Interviewer: The target is large ribosomal subunit protein bL25 from Spirochaetota: MEQLTLKAEKRTAGENQTPRKLLKSNRIPGVLYNRKENFCIVIDRNNFEPVFKQAGTSHIFNLLLDNEPKKAFVKDYYIHPVSRQINHLDLYLVNENEPVTISIAVKTVNTPAGVKMGGVLEHFAWQIKVRCLPADIPETVEIDIGHLNIGEDIFVRDIKLKENVTIIDNPDKIIVGVVGATKEDEPKPAEVQAAETAGQPAAETAQKDDAKETKKEDKKEVKKETKKEKK

The starting minibinder is: GNLNLEFPIEPDYYVWIEGGKLYAETDDREIELPYTEEFQERFNKYYESVPEPDPEKMREIMRKALEELLEENQ

The two are predicted to dock like this:
Amino acid sequence: MEQLTLKAEKRTAGENQTPRKLLKSNRIPGVLYNRKENFCIVIDRNNFEPVFKQAGTSHIFNLLLDNEPKKAFVKDYYIHPVSRQINHLDLYLVNENEPVTISIAVKTVNTPAGVKMGGVLEHFAWQIKVRCLPADIPETVEIDIGHLNIGEDIFVRDIKLKENVTIIDNPDKIIVGVVGATKEDEPKPAEVQAAETAGQPAAETAQKDDAKETKKEDKKEVKKETKKEKK
Amino acid sequence: GNLNLEFPIEPDYYVWIEGGKLYAETDDREIELPYTEEFQERFNKYYESVPEPDPEKMREIMRKALEELLEENQ
Repeated sequence: MEQLTLKAEKRTAGENQTPRKLLKSNRIPGVLYNRKENFCIVIDRNNFEPVFKQAGTSHIFNLLLDNEPKKAFVKDYYIHPVSRQINHLDLYLVNENEPVTISIAVKTVNTPAGVKMGGVLEHFAWQIKVRCLPADIPETVEIDIGHLNIGEDIFVRDIKLKENVTIIDNPDKIIVGVVGATKEDEPKPAEVQAAETAGQPAAETAQKDDAKETKKEDKKEVKKETKKEKK
Repeated sequence: GNLNLEFPIEPDYYVWIEGGKLYAETDDREIELPYTEEFQERFNKYYESVPEPDPEKMREIMRKALEELLEENQ
């Protein structure tokens, strides 16, 4: 069992420690912050990748900041459009007695009744944001969807967690739903990806349309730019 | 303030705060962005008003600053 420990060094942004220069030397620039403290940091990519493979954005790990022990988790990360590798990190500095907001993976259990009747399970979101003390962070969130019929959805507001864990996400956000096969224009993804956990790529298609085009407030203008300008 | 924050901004910028100034790095070089009192107030208001600053929102604020610079210098 490996303990998750990551070394980081403080840096001054800019000059000879700019993100591009660090990336050329196989190091990942980042920030370590919370509401009271903020540092620009740098992390060796080879040391980061094993930690990230295990922790993702959902687990707290030990951080040695200039050899000083801290607790942190990956709050966000940036994947460079060309290299397709993580090229910037936002690490959140954890204080044990203060709540944190963290994104937790959502897993579905059981097969929906609607899918047994020919419907298609669609994943619209794979994570939810929760707020809790660091010790109370759930490993995953499991949702029983066995009762869902065609045309029914699970919203964030429908998710029940322990009393010490508060859901911060938009309560009207749809997590999963069962759509009918009679909606031929919509169910094409369903033919193959009805397997519930394999729906991540299919849900990403919906989320992709959602995530970048659900900057939505500028749908027509931003939609065209979201796809190309973001990349 | 002594904020030490850095943001990756599409298409290929890194934006950071240093010494009370706002900068960006592109393929070619570092450039200084307008770090107006209005922008500082918007960012600091957000950063100090939440118990936990959200990276997406911080990047959105920085992206708007970058867009304003690019529109002014076109």

All structures and binding outcomes here are computed predictions, not measurements.

If we swap in Asn4 to Glu, Asp12 to Trp and Met58 to Val, does the binder hold on differently?

Designer: Yes, its predicted hold is far weaker. Asn4 had a backbone hydrogen bond to target Asn38, Asp12 a salt bridge to target Arg20, and Met58 lay against target Tyr33. No reliable pose emerges, so the lost bridge is only a suspect.

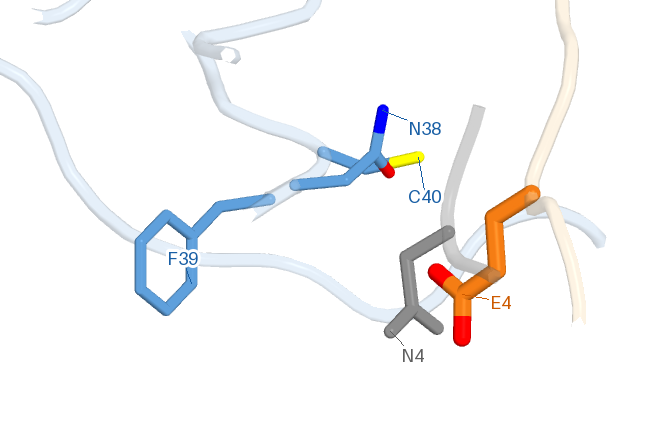
Asn4 to Glu, with the old side chain gray, the new one orange, and target Asn38, Phe39 and Cys40 blue. The close-ups each come from a single predicted structure, whose polar contacts are dashed; a bond that most other predictions lack is treated as absent in the text.

Interviewer: True or false: Glu25 to Ile, Asp54 to Thr and Pro55 to Val loosen binding.

Designer: True, predicted binding is weaker. Ile25 loses glutamate's polar bonds to target Thr18 and Arg20. The binder sits differently, with Thr54 and Val55 against target Arg35, and position 55 no longer on target Tyr33.

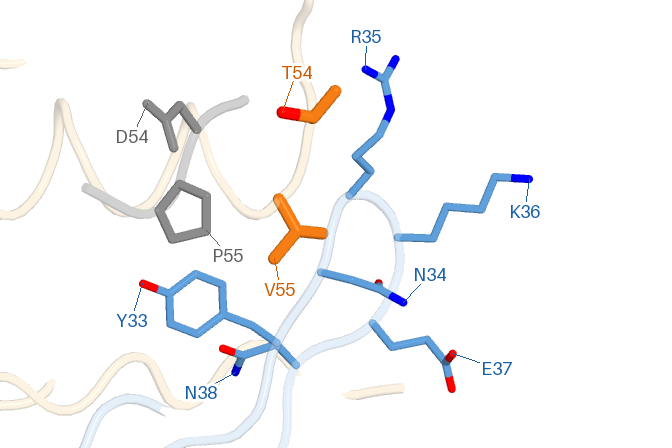
Pro55 to Val and Asp54 to Thr, with target Tyr33, Arg35 and Lys36.

Interviewer: Do Glu6 to Leu, Trp16 to Tyr and Pro51 to Glu improve binding?

Designer: Yes, predicted binding goes up, making this the running best. Leu6 trades a salt bridge with target Arg11 for nonpolar contact with target Pro29. Tyr16 reaches target Arg11 and Pro19, and Glu51 pairs with target Arg131, which proline only grazed. Any of these could contribute.

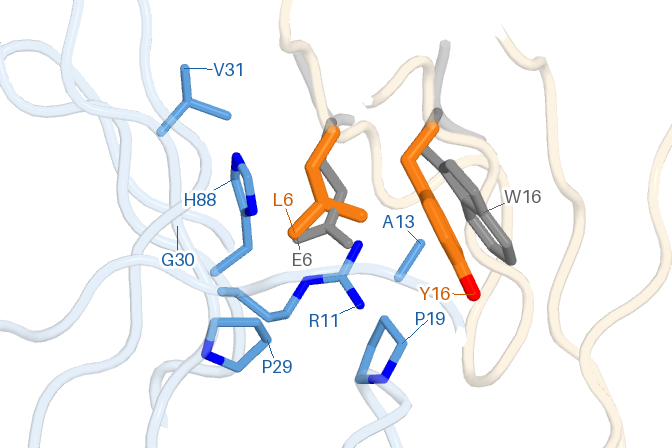
Glu6 to Leu and Trp16 to Tyr, with target Arg11, Pro19 and Pro29.

Interviewer: With Tyr23 to Val, Glu52 to Asp and Lys64 to Arg, does the hold change?

Designer: Yes, it is predicted to fall sharply, leaving no dependable pose. Glu52 bridged target Lys75 and Arg131 and hydrogen-bonded to target Thr101; the shorter aspartate may fit less well. Tyr23 touched target Ala13, while Lys64 had no lasting contact.

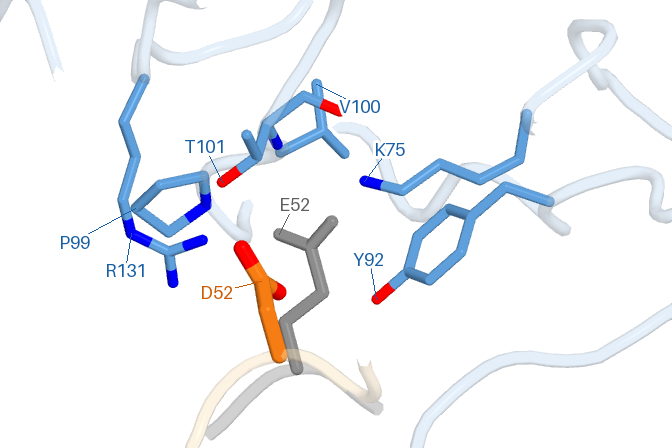
Glu52 to Asp, with target Lys75, Thr101 and Arg131.

Interviewer: True or false: Glu52 to Gln, Pro53 to Tyr and Arg59 to Lys weaken binding.

Designer: True, greatly, in a prediction with no trustworthy pose. Glutamine lacks Glu52's charge, tyrosine replaces a rigid proline against target Tyr33, and lysine may not span target Asp76 and Asp90 as arginine did.

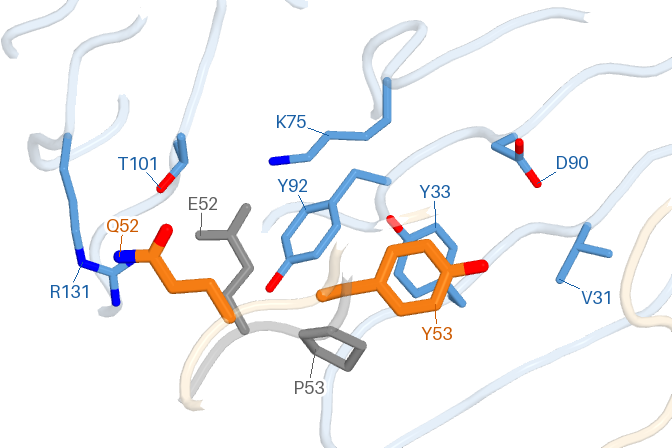
Glu52 to Gln and Pro53 to Tyr, with target Tyr33, Lys75 and Arg131.

Interviewer: Do Tyr14 to Trp, Tyr16 to Trp and Thr36 to Ser help?

Designer: No, predicted binding stays about the same, so the running best stands. Trp14 gains target Pro29, Asn87 and His88 but leaves target Arg20, and Trp16 loses target Ala13. Gains and losses may cancel. Position 36 makes no steady contact.

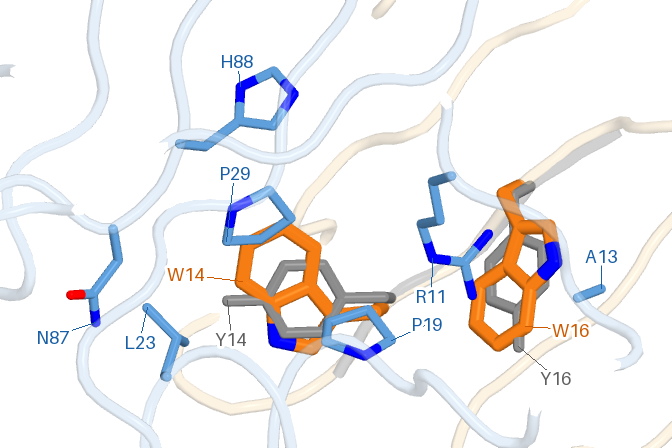
Tyr14 to Trp and Tyr16 to Trp, with target Pro19, Pro29 and His88.

Interviewer: If we bring in Pro8 to Tyr, Glu52 to Gly and Glu56 to Arg, is the grip different?

Designer: Yes, the modelled grip is much weaker, and the pose shifts. Tyr8 keeps target Tyr78 and His88, and Arg56 gains a bridge to target Asp76. That apparently cannot offset losing all of Glu52's salt bridges and hydrogen bonds.

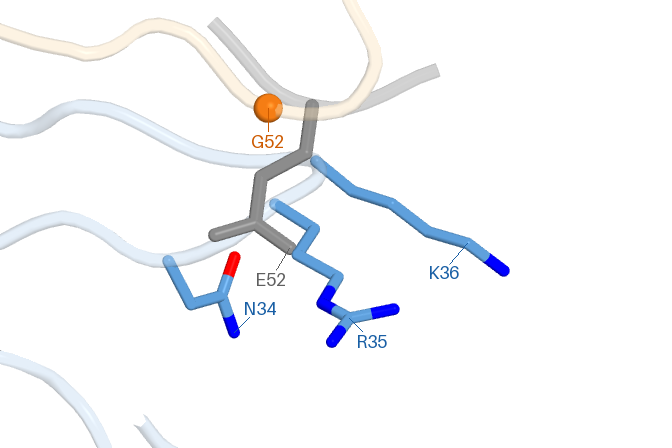
Glu52 to Gly, with target Asn34, Arg35 and Lys36.

Interviewer: True or false: the variant with Tyr23 to Trp, Asp28 to Tyr and Pro55 to Leu binds less tightly.

Designer: True, it is predicted to bind far less tightly. Trp23 loses target Ala13, and Tyr28 forfeits aspartate's bridges to target Arg20 and Lys24. Leu55 keeps target Tyr33 and Asp90 but leaves target Lys75 and Asp76, suggesting compact proline fits better.

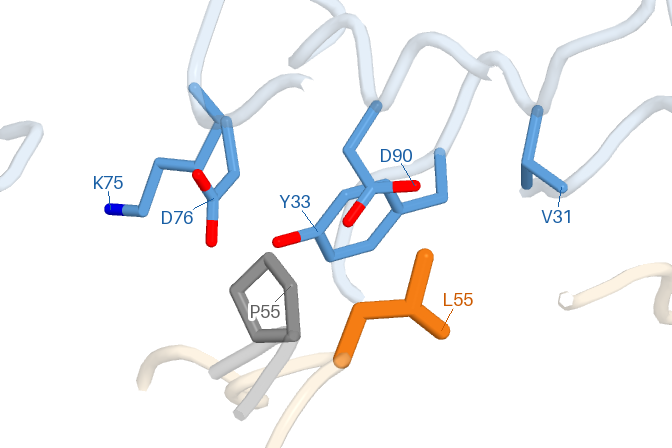
Pro55 to Leu, with target Tyr33, Lys75, Asp76 and Asp90.

Interviewer: Is binding better with Tyr14 to Arg, Met58 to Gln and Glu60 to Leu?

Designer: No, computed binding is far worse, and the binder's placement is uncertain. Tyr14 lay against target Pro19, Arg20 and Leu23, a nonpolar and positive patch that may reject arginine. Met58 touched target Tyr33; Glu60 had no regular partner.

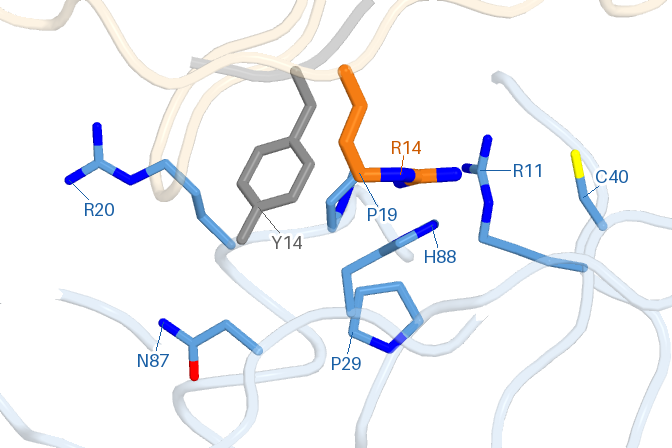
Tyr14 to Arg, with target Pro19, Arg20 and Pro29.

Interviewer: Swap in Pro8 to Arg, Thr36 to Ser and Gln40 to Lys. Does the hold change?

Designer: Yes, it is predicted to hold better, and all three substitutions enter the running best. Arg8 keeps proline's packing against target Tyr78 and His88 and adds a hydrogen bond to that tyrosine. Nearby, binder Leu6 gains target Cys40 and binder Phe7 gains target Val31. Positions 36 and 40 stay off the interface, so Arg8 is the likeliest contributor, though it isn't isolated.

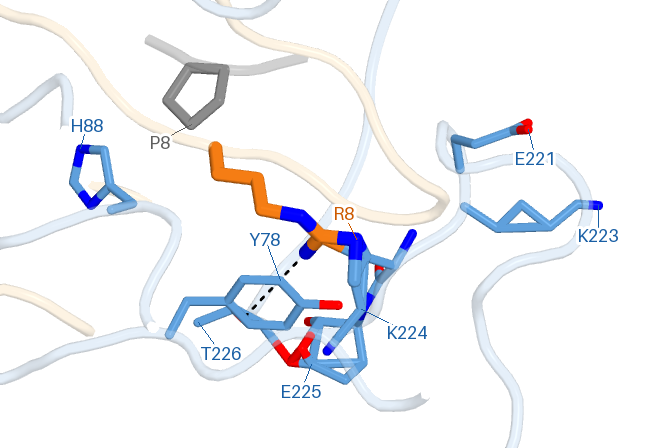
Pro8 to Arg, with target Tyr78 and His88.

Interviewer: True or false: Leu6 to Ala, Arg8 to Pro and Tyr47 to Phe weaken binding.

Designer: False; predicted binding is roughly equal, and the running best stays. In a shifted pose, Ala6 only brushes the target, Pro8 drops the hydrogen bond to target Tyr78, and Phe47 loses a backbone bond to target Arg35. The contacts don't explain why this costs so little.

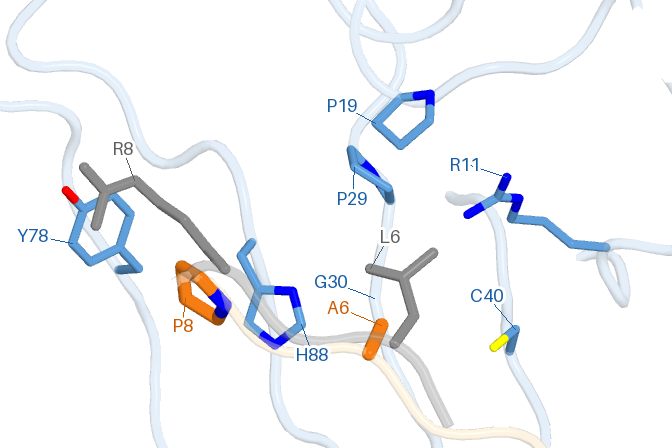
Leu6 to Ala and Arg8 to Pro, with target Pro29, Tyr78 and His88.

Interviewer: Do Arg8 to Ala, Met62 to Tyr and Leu70 to Glu strengthen binding?

Designer: No, predicted binding drops steeply. The pose moves, and little Ala8 keeps target His88 but misses target Tyr78, which both proline and arginine reached. Positions 62 and 70 lack steady target contacts, though changing them could disturb the binder's fold.

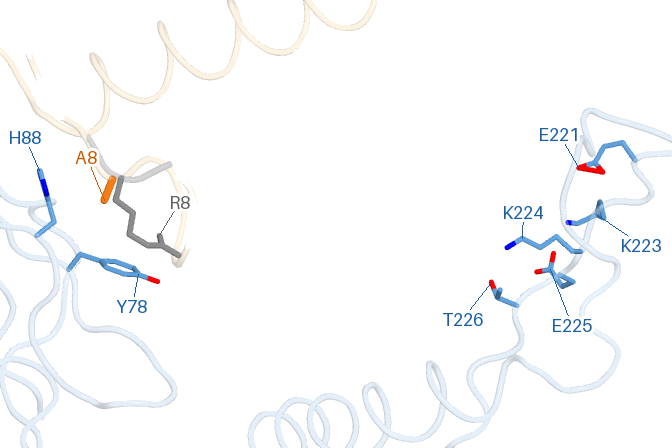
Arg8 to Ala, with target Tyr78 and His88.

Interviewer: With Arg8 to Ile, Ile9 to Gln and Glu52 to Gln, does it hold differently?

Designer: Yes, the expected hold is far weaker. In a shifted pose, Ile8 loses target Tyr78 and His88, and position 9 remains unengaged. Gln52 still touches target Tyr92 and Thr101 but loses both salt bridges, suggesting the charge matters.

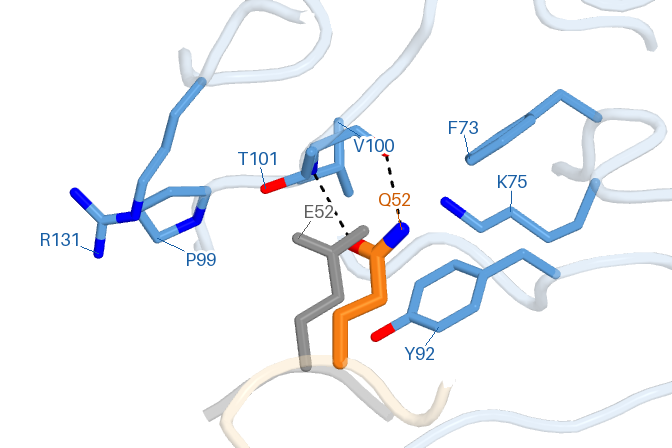
Glu52 to Gln, with target Lys75, Tyr92, Thr101 and Arg131.

Interviewer: True or false: Leu6 to Val, Phe7 to Tyr and Arg59 to Met loosen binding.

Designer: True, by a wide predicted margin, with no convincing pose. Leu6 and Phe7 covered target Pro29, Cys40 and Val31, and that fit may suffer. Neutral methionine also cannot replace Arg59's bridges to target Asp76 and Asp90.

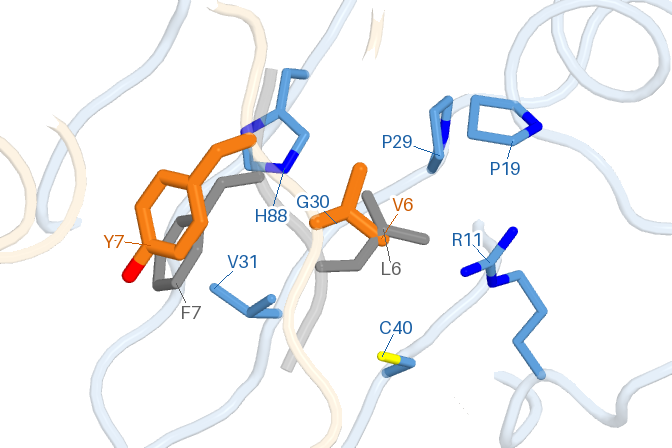
Leu6 to Val and Phe7 to Tyr, with target Pro29, Val31 and Cys40.

Interviewer: Do Ile9 to Arg, Pro11 to Trp and Glu18 to Trp improve binding?

Designer: No, modelled binding is much worse, and the pose is unresolved. Only Glu18 had steady contacts, bridging target Arg11 and touching target Cys40. Bulky, neutral tryptophan may spoil that, though the other substitutions could distort the binder.

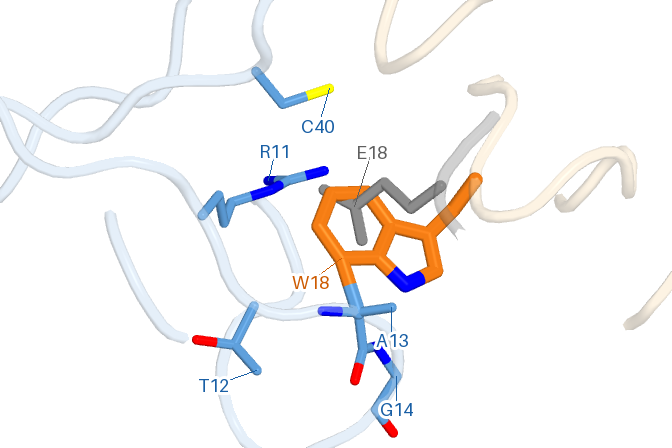
Glu18 to Trp, with target Arg11 and Cys40.

Interviewer: If we swap in Tyr13 to Phe, Glu52 to Asp and Met62 to Phe, does the grip change?

Designer: Yes, it is predicted to weaken greatly. Asp52 keeps the salt bridges and hydrogen bonds but loses target Val100. The pose shifts, and binder Phe7 leaves target Val31, perhaps because the shorter acid pulls the binder out of place. Neither new phenylalanine engages the target, but indirect effects remain possible.

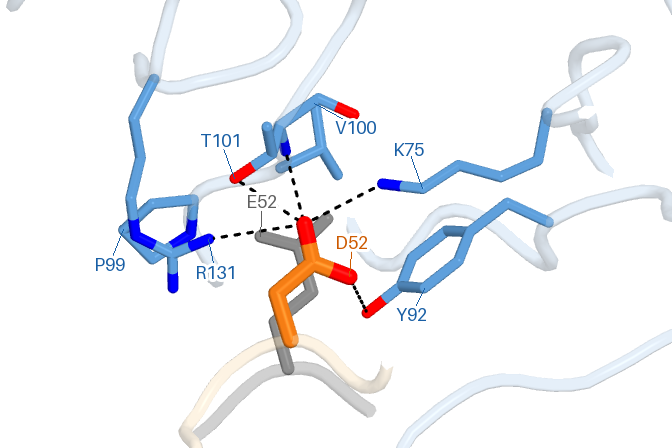
Glu52 to Asp, with target Lys75, Val100 and Arg131.

Interviewer: True or false: Leu6 to Glu, Arg8 to Pro and Tyr16 to Trp weaken binding.

Designer: True, predicted binding is far weaker, with a shifted pose. Glu6 regains its bridge to target Arg11 but leaves target Pro29 and Cys40. Pro8 loses the hydrogen bond to target Tyr78, and Trp16 moves from target Pro19 to target Ala13 and Gly14. Pro8 and Trp16 were tolerated in other variants, so I suspect the charge at position 6.

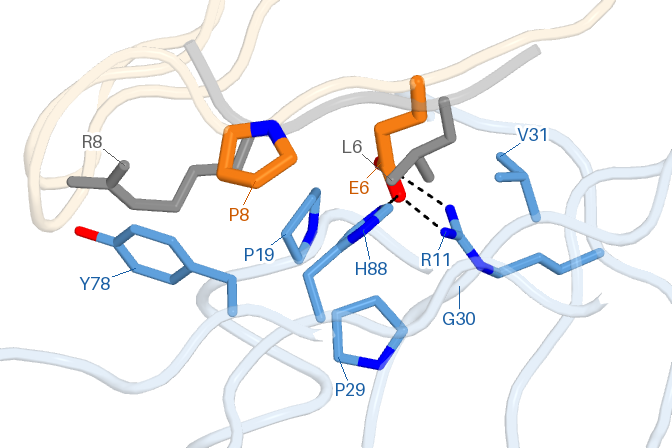
Leu6 to Glu and Arg8 to Pro, with target Arg11, Pro29 and Tyr78.

Interviewer: Which design comes out best overall?

Designer: The one carrying Glu6 to Leu, Pro8 to Arg, Trp16 to Tyr, Thr36 to Ser, Gln40 to Lys and Pro51 to Glu, predicted to bind far better than the start, with a confidently modelled interface: GNLNLLFRIEPDYYVYIEGGKLYAETDDREIELPYSEEFKERFNKYYESVEEPDPEKMREIMRKALEELLEENQ

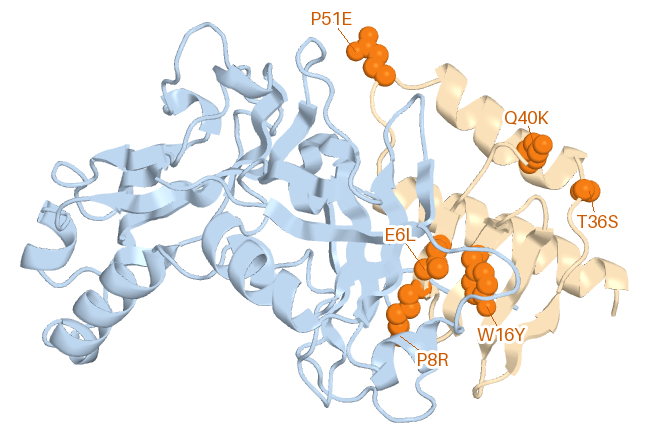
The final complex, with the target pale blue, the binder pale orange and side chains that differ from the start as orange spheres.

Interviewer: What does this target want from a binder?

Designer: Substitutions came in groups, so each preference is an inference. The predictions most consistently favor glutamate at binder position 52, with the charge and reach for target Lys75, Arg131 and Thr101. They also favor compact Pro55 against target Tyr33, and Arg59 across target Asp76 and Asp90.

Along the binder's sheet, they favor a nonpolar residue at 6 near target Pro29, arginine or proline at 8 against target Tyr78 and His88, and aromatic rings at 14 and 16 by target Pro19. Acids at 12, 18, 25 and 28 suit the positive surface around target Arg11, Arg20 and Lys24, and one at 51 can pair with target Arg131.

They argue against shortening or neutralizing binder Glu52, putting charge at 6 or 14, and trading those acids for bulky, uncharged side chains.